# Side-chain replacements in a minibinder against a Rep family protein

The site on this Rep family protein from Microbacteriaceae posed a problem of mixed chemistry. Leucine, valine and aromatic side chains lay among acidic and basic groups, many of them on loops, so a binder had to cover nonpolar surface while leaving the polar groups with partners or water. Structures and outcomes here were all computed, and no affinity measurement supports them.

Target sequence: MGAPEETRPQGTTGLEEFESGRPRRFQVASQTLTRDLIADALDRPNVVRFAAIVHDKDPGVRTHSHVVLELNDGRTLQTVANMLRVPLVLVRSVVGKRGDTHSFARAVRYLTHESPTEQAKGKYRYPDAEVFASAGYEWRAEIDALSARGGFLPPLLERLKLQVFSGERSAHTVREEHPYLYLRHAAAFDSLEKRFMTEFATAAQREVRLEEMRRRAAARG

Starting binder, 64 residues: SDLDLLEFQIEVDDDPDYWKRMKKRLKKILKNGKSSSSDKKKIKKIIKLIKQLIKDYEEEEEEE

Here is the predicted structure of the unmutated complex.
Amino acid sequence: MGAPEETRPQGTTGLEEFESGRPRRFQVASQTLTRDLIADALDRPNVVRFAAIVHDKDPGVRTHSHVVLELNDGRTLQTVANMLRVPLVLVRSVVGKRGDTHSFARAVRYLTHESPTEQAKGKYRYPDAEVFASAGYEWRAEIDALSARGGFLPPLLERLKLQVFSGERSAHTVREEHPYLYLRHAAAFDSLEKRFMTEFATAAQREVRLEEMRRRAAARG
Amino acid sequence: SDLDLLEFQIEVDDDPDYWKRMKKRLKKILKNGKSSSSDKKKIKKIIKLIKQLIKDYEEEEEEE
Repeated sequence: MGAPEETRPQGTTGLEEFESGRPRRFQVASQTLTRDLIADALDRPNVVRFAAIVHDKDPGVRTHSHVVLELNDGRTLQTVANMLRVPLVLVRSVVGKRGDTHSFARAVRYLTHESPTEQAKGKYRYPDAEVFASAGYEWRAEIDALSARGGFLPPLLERLKLQVFSGERSAHTVREEHPYLYLRHAAAFDSLEKRFMTEFATAAQREVRLEEMRRRAAARG
Repeated sequence: SDLDLLEFQIEVDDDPDYWKRMKKRLKKILKNGKSSSSDKKKIKKIIKLIKQLIKDYEEEEEEE
């Protein structure tokens, strides 16, 4: 007998049985996958599409890769873990709620951190060129089309966050025009405005905003 | 360990539906009482992180 399996240290009991279905769509985040490992593993006839990226520029986060993939038939999570040679716990399905056709695109959108939610957290926005994908997969066009019609967040909230991040609208104006939304999301709006002011705003844009703040303070006494 | 991997994953993953299911599983593991003291501490930390993630995303989803 080799060592009885009951004498080996257990991993966390129950996690290895977490998802038992046979989805077609998967996502993985891993510290051991490289661009070449991903491309080699997913160069297979049964891979319908994939998109992936190496994240090496996030403050305070160790380098890791994200992979989003779709297979031509239902497979277990273990099958994908074997294909990518990663621990099973790192593999999960990409399954939206009933009728949600945007779940795969949402997972692909995450790869660049482009959403205002991730930008409000201070995440680095990865250039599109760092994403690598299966031949013929027009992931940028799919995401842009969905974003234009508000497919990722409620249209008003997403537009307001993007406007604050671009400098088109101040967080103060959001507070005045949409006080309930501002109250519920104040930290995000304030963070996006701070990032605009510190990272992107020109000196002229900063002066306009500071002048508005001074005028409002003087008007209130 | 798998718990260390999960702690990493929650920092880089924004899928609240997945984390709702994981939270249920982790609570069940705690209830079974077989986890070491160290594992229980890690599980409780992860559950706290999941609760914050779900709260952030549920508030955004309710803003229609």

On the binder's first helix, L5 and L6 rested against target V89, while F8 and V12 met target H64. In the following loop, binder D13 formed a salt bridge with target R92. The second helix covered target L15 and F18, and Y57 on the third hydrogen-bonded to target E118. Each trial was compared with the incumbent, the best design up to that point.

## Trial 1: L5K+E59N+E64I

With L5K+E59N+E64I, binding was expected to decrease, and the starting design stayed. Binder L5 had touched target P87, V89 and L90, whereas lysine kept only L90. The binder shifted, and its L6 and M22 left target L15. Binder N59 gained a backbone hydrogen bond to target H185, and position 64 remained free. Placing charge on a nonpolar patch was a plausible cause, though not an isolated one.

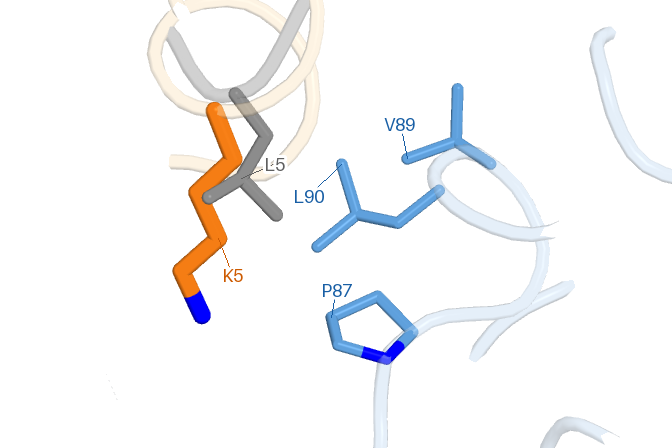
Binder L5K, with the old side chain gray, the new one orange, and target P87, V89 and L90 blue. Only one of the repeated predictions is pictured each time, with dashes for its possible hydrogen bonds; a bond that most other predictions lack is treated as absent in the text.

## Trial 2: D13E+Y57H+E60I+E64Q

The D13E+Y57H+E60I+E64Q variant showed improved predicted binding and became the incumbent. In a shifted pose, binder E13 kept the salt bridge to target R92. On the third helix, H57 hydrogen-bonded to target K121, where tyrosine had bonded to E118. Binder I60 lay against target T117 and K121, although the glutamate before it had no lasting partner. Binder Q64 found none either. The added packing may have helped, but no replacement was tested alone.

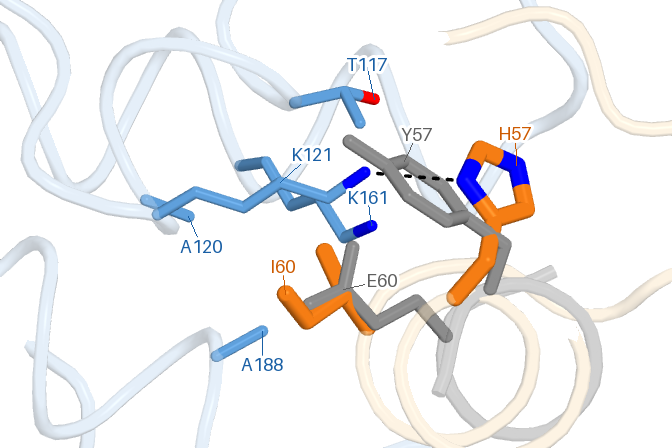
Binder E60I and Y57H near target T117, A120 and K121, with the old binder laid onto the new pose.

## Trial 3: D2F+D14W+E61H

Following D2F+D14W+E61H, the binder was predicted to bind more weakly, and the incumbent stood. Binder loop residue D14 had formed salt bridges with target K121 and K123, despite lying near the acidic E118. Tryptophan gave these up and lay against target R106, A107 and Y110 as the binder moved. Binder F2 added target T12 and L15 to its V89 contact, while H61 held nothing. The new packing may not have repaid the lost charge pairing.

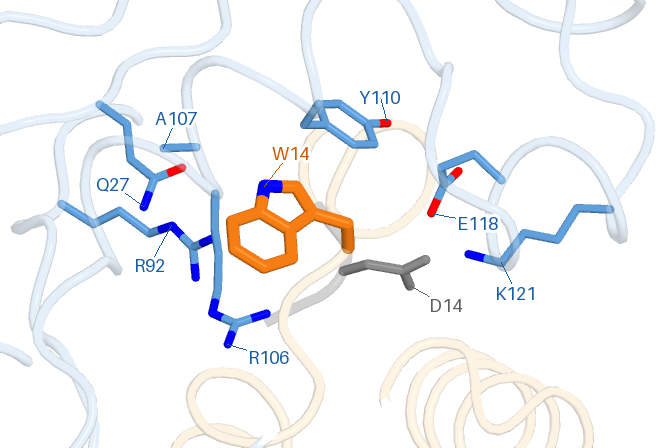
Binder D14W with target R106, A107, Y110, E118 and K121.

## Trial 4: D2L+V12T+E13L+Y18Q

D2L+V12T+E13L+Y18Q amounted to a predicted setback and was dropped. The pose changed, with binder L13 touching target Q27 in place of the R92 salt bridge. Binder T12 kept target H64 but lost H66 and the backbone bond to Y110. Binder Q18 exchanged packing on target F18 for hydrogen bonds to E19 and S93, and binder L2 added target T12. Any of the losses could have contributed.

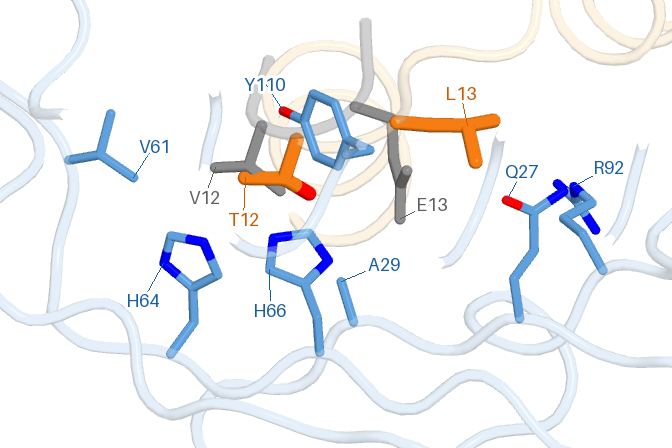
Binder V12T and E13L with target Q27, H64, H66, R92 and Y110.

## Trial 5: M22R

With M22R, binding was expected to increase greatly, and this variant became the incumbent. Methionine on the second helix had touched target F18. Arginine preserved that contact and added a hydrogen bond to the backbone of target V89. Binder D2 also gained target L15 and binder F8 gained L90, although Q9 and D14 lost some contacts. This single replacement earned the credit, probably because arginine's long stem could cover the ring while its tip donated a bond to a backbone carbonyl.

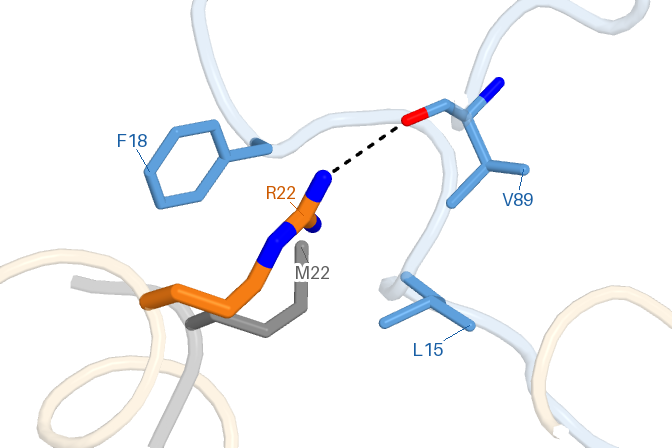
Binder M22R with target L15, F18 and V89.

## Trial 6: D2L+D4V+E61Y

The D2L+D4V+E61Y variant showed sharply reduced predicted binding and was not kept. Binder L2 retained target L15 and V89 while removing a negative charge near E16, and binder V4 stayed off the interface. Binder Y61 kept the hydrogen bond to target T117 and reached E158 and L162, but neighbouring I60 lost target T117 and K121. These contacts did not clearly explain so large a decline.

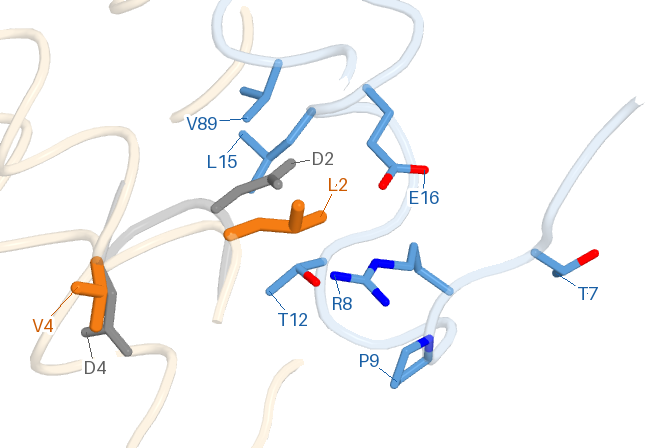
Binder D2L and D4V with target T12, L15, E16 and V89.

## Trial 7: F8L+R22K+R25K

Following F8L+R22K+R25K, modelled binding was far weaker, and the incumbent remained. The variant could not be placed reliably, so its contacts were unknown. Binder F8 had spanned target A29, S30, Q31, H64 and L90, while R22 and R25 had both touched target F18 and bonded to the target backbone. Leucine offers less surface than phenylalanine, and lysine lacks arginine's branched hydrogen-bonding group. Preserving charge and hydrophobic character was apparently not enough.

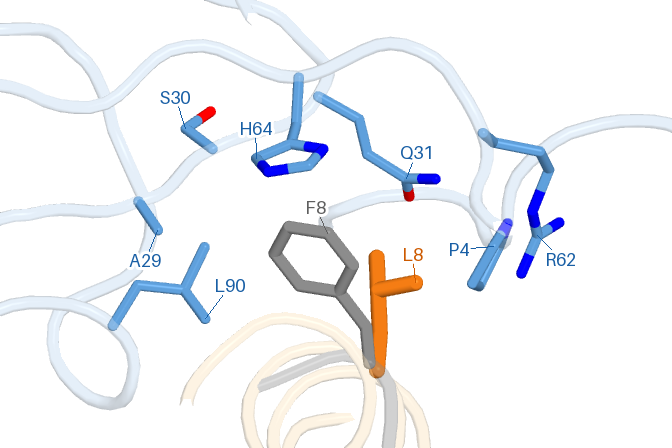
Binder F8L laid onto the earlier design's pose, with target A29, S30, Q31, H64 and L90.

## Trial 8: D39G+E62Q+Q64M

D39G+E62Q+Q64M was predicted to be a roughly neutral change and was not carried forward. Binder D39 and E62, on the third helix, had only grazed the target, and their replacements made no lasting contact. Terminal M64 lost glutamine's hydrogen bonds to target P116 and T117, which suggested that those bonds contributed little.

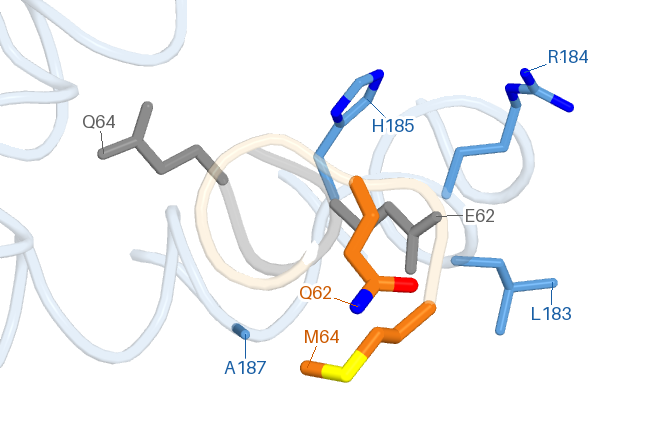
Binder Q64M and E62Q near target L183, R184, H185 and A187, with the old binder laid onto the new pose.

## Trial 9: D2M+L6R+R22M

With D2M+L6R+R22M, binding was expected to fall far below that of the incumbent, which stayed. No dependable arrangement of the complex emerged. Binder D2 and L6 had both touched target L15 and V89, so L6R brought charge to a nonpolar contact. R22M also undid the favorable replacement from trial 5, leaving the cost of the other changes uncertain.

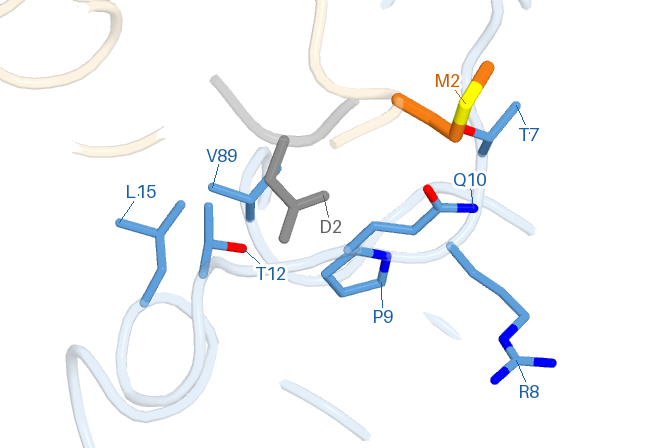
Binder D2M laid onto the earlier design's pose, with target T12, L15 and V89.

## Trial 10: D4K+E11K+E13K+E62R

The D4K+E11K+E13K+E62R variant showed greatly reduced computed binding, had no trustworthy placement, and was discarded. Binder D4, E11 and E62 had made little or no contact, but E13 had paired with target R92. Lysine there would probably repel that arginine, though the large change in overall charge could also have mattered.

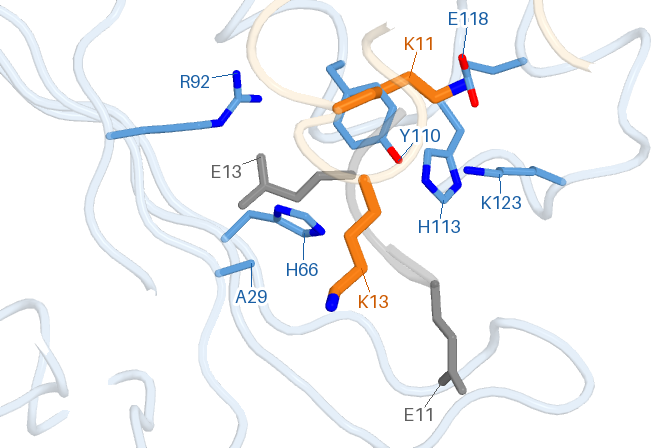
Binder E13K and E11K laid onto the earlier design's pose, with target A29, H66, R92 and K123.

## Trial 11: E13D+R21V+R22Y+E62I

Following E13D+R21V+R22Y+E62I, the binder was predicted to bind far more weakly, and the incumbent held. In the altered pose, binder D13 still paired with target R92, and I62 only brushed target H185. Binder V21 lost arginine's contact with target F18 and its salt bridge to E19. Binder Y22 met target L15 instead of F18 and the V89 backbone. Binder Y18 also left target F18, so uncovering that ring was a likely contributor.

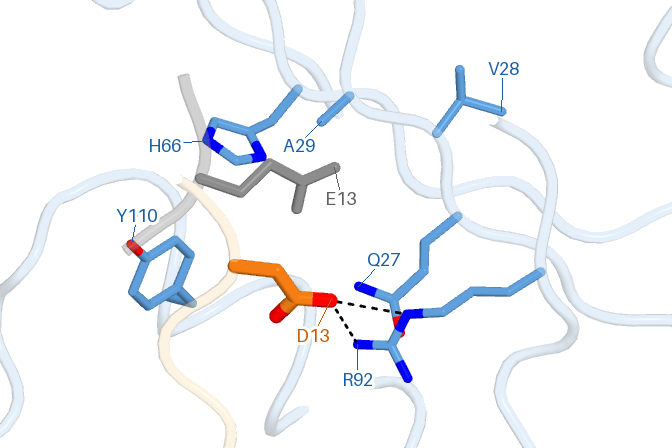
Binder E13D with target Q27, A29, H66 and R92.

## Trial 12: V12N+D14W+D17E+Q64T

V12N+D14W+D17E+Q64T was a large predicted setback and was dropped, with no reliable structure to interpret. In the incumbent, binder V12 had sat against target H64 and H66, D14 had paired with target K121 and K123, and D17 with target K97. Binder Q64 had bonded to target P116 and T117. A polar residue at 12 and a bulky, uncharged one at 14 echoed trials 4 and 3, but neither was isolated.

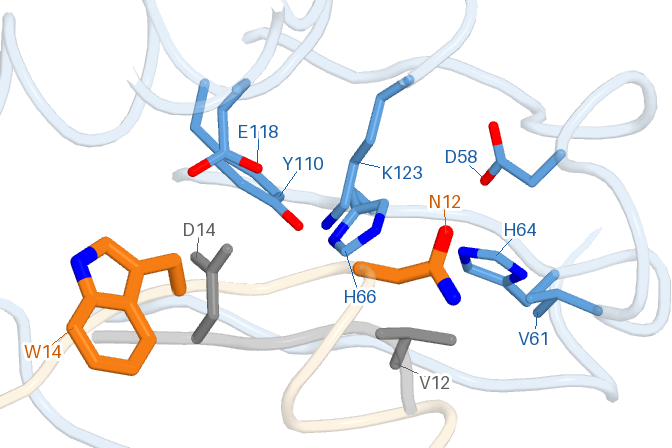
Binder V12N and D14W laid onto the earlier design's pose, with target H64, H66, Y110, E118 and K123.

## Trial 13: S1N+R22M+R25H+H57E

With S1N+R22M+R25H+H57E, binding was expected to decrease, and the incumbent was retained. Binder position 1 remained free, and H25 kept most of arginine's contacts, apart from the bond to the target E17 backbone. Binder E57 formed a salt bridge with target K121 but approached the acidic E118. Binder M22 touched target F18 without bonding to V89, a loss consistent with the lesson of trial 5.

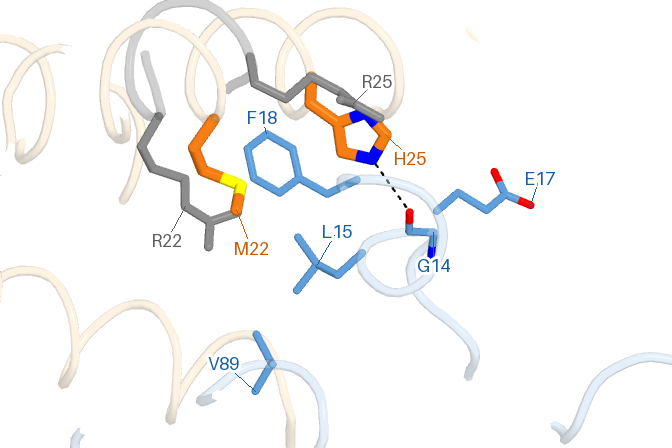
Binder R25H and R22M with target G14, E17, F18 and V89.

## Trial 14: V12L

The V12L variant showed reduced predicted binding, so valine stayed. At the end of the first helix, leucine kept target H64 and the backbone bond to Y110, and added a backbone bond to K123, but lost H66. Along that helix, binder D2, L6 and F8 lost target L15, V89 and A29, respectively, although F8 and Q9 found new partners. The compact, beta-branched valine seemed to seat the helix better.

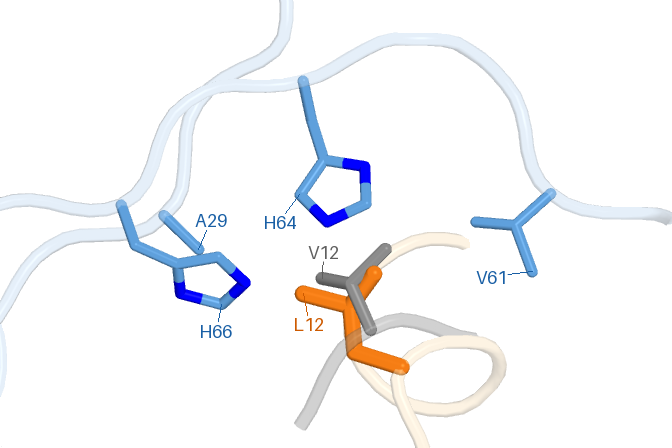
Binder V12L near target A29, V61, H64 and H66, with the old binder laid onto the new pose.

## Trial 15: E13D+R25Q+S35P

Following E13D+R25Q+S35P, the binder was predicted to bind more strongly and became the incumbent. Binder D13 kept the salt bridge to target R92 but no longer touched A29. On the second helix, Q25 retained target F18 and the G14 backbone bond, while its other packing and backbone bonding moved from target E17 to L15. Binder P35 made no lasting contact, where serine had grazed target G11. A better-fitting amide or a stiffer loop might explain the gain.

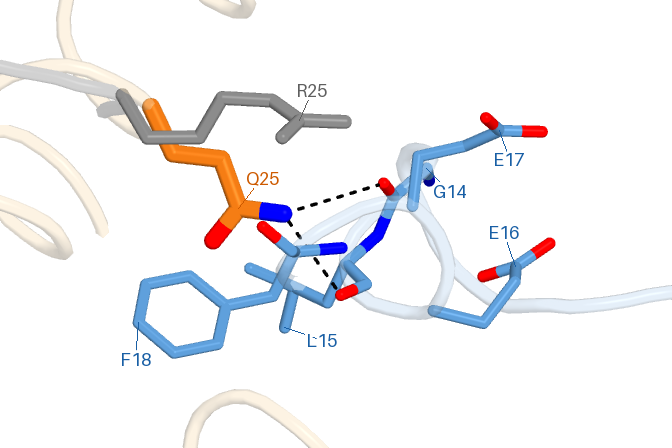
Binder R25Q with target G14, L15, E17 and F18.

## M22R+R25Q+S35P+Y57H+E60I+E64Q together

The trial 15 design was the best overall, with a confidently modelled interface and far better predicted binding than the start. It carried the replacements from trials 2, 5 and 15, with position 13 back at aspartate.

Final sequence: SDLDLLEFQIEVDDDPDYWKRRKKQLKKILKNGKPSSSDKKKIKKIIKLIKQLIKDHEEIEEEQ

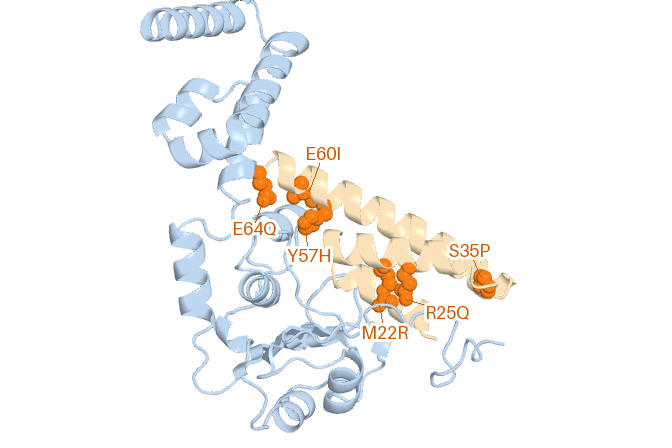
The whole final complex, with the target pale blue, the binder pale orange, and side chains that differ from the start as orange spheres.

The predictions favored a nonpolar face on the binder's first helix, with L5 and L6 against the target patch around V89, F8 spanning A29 to Q31, and compact V12 beside H64 and H66. In the next loop they favored acids: aspartate or glutamate at 13 for target R92, and aspartate at 14 for target K121 and K123. On the second helix, they favored Y18, R21, R22 and Q25 around target F18, with the last two also bonding to the target backbone. Binder I60 supplied packing against target K121.

The evidence was cleanest for arginine over methionine at 22 and valine over leucine at 12, since the other preferences came from grouped replacements. Within that limit, the predictions argued against positive charge at binder positions 5, 6 and 13, tryptophan at 14, and adding hydrophobic residues at the expense of established salt bridges or backbone bonds.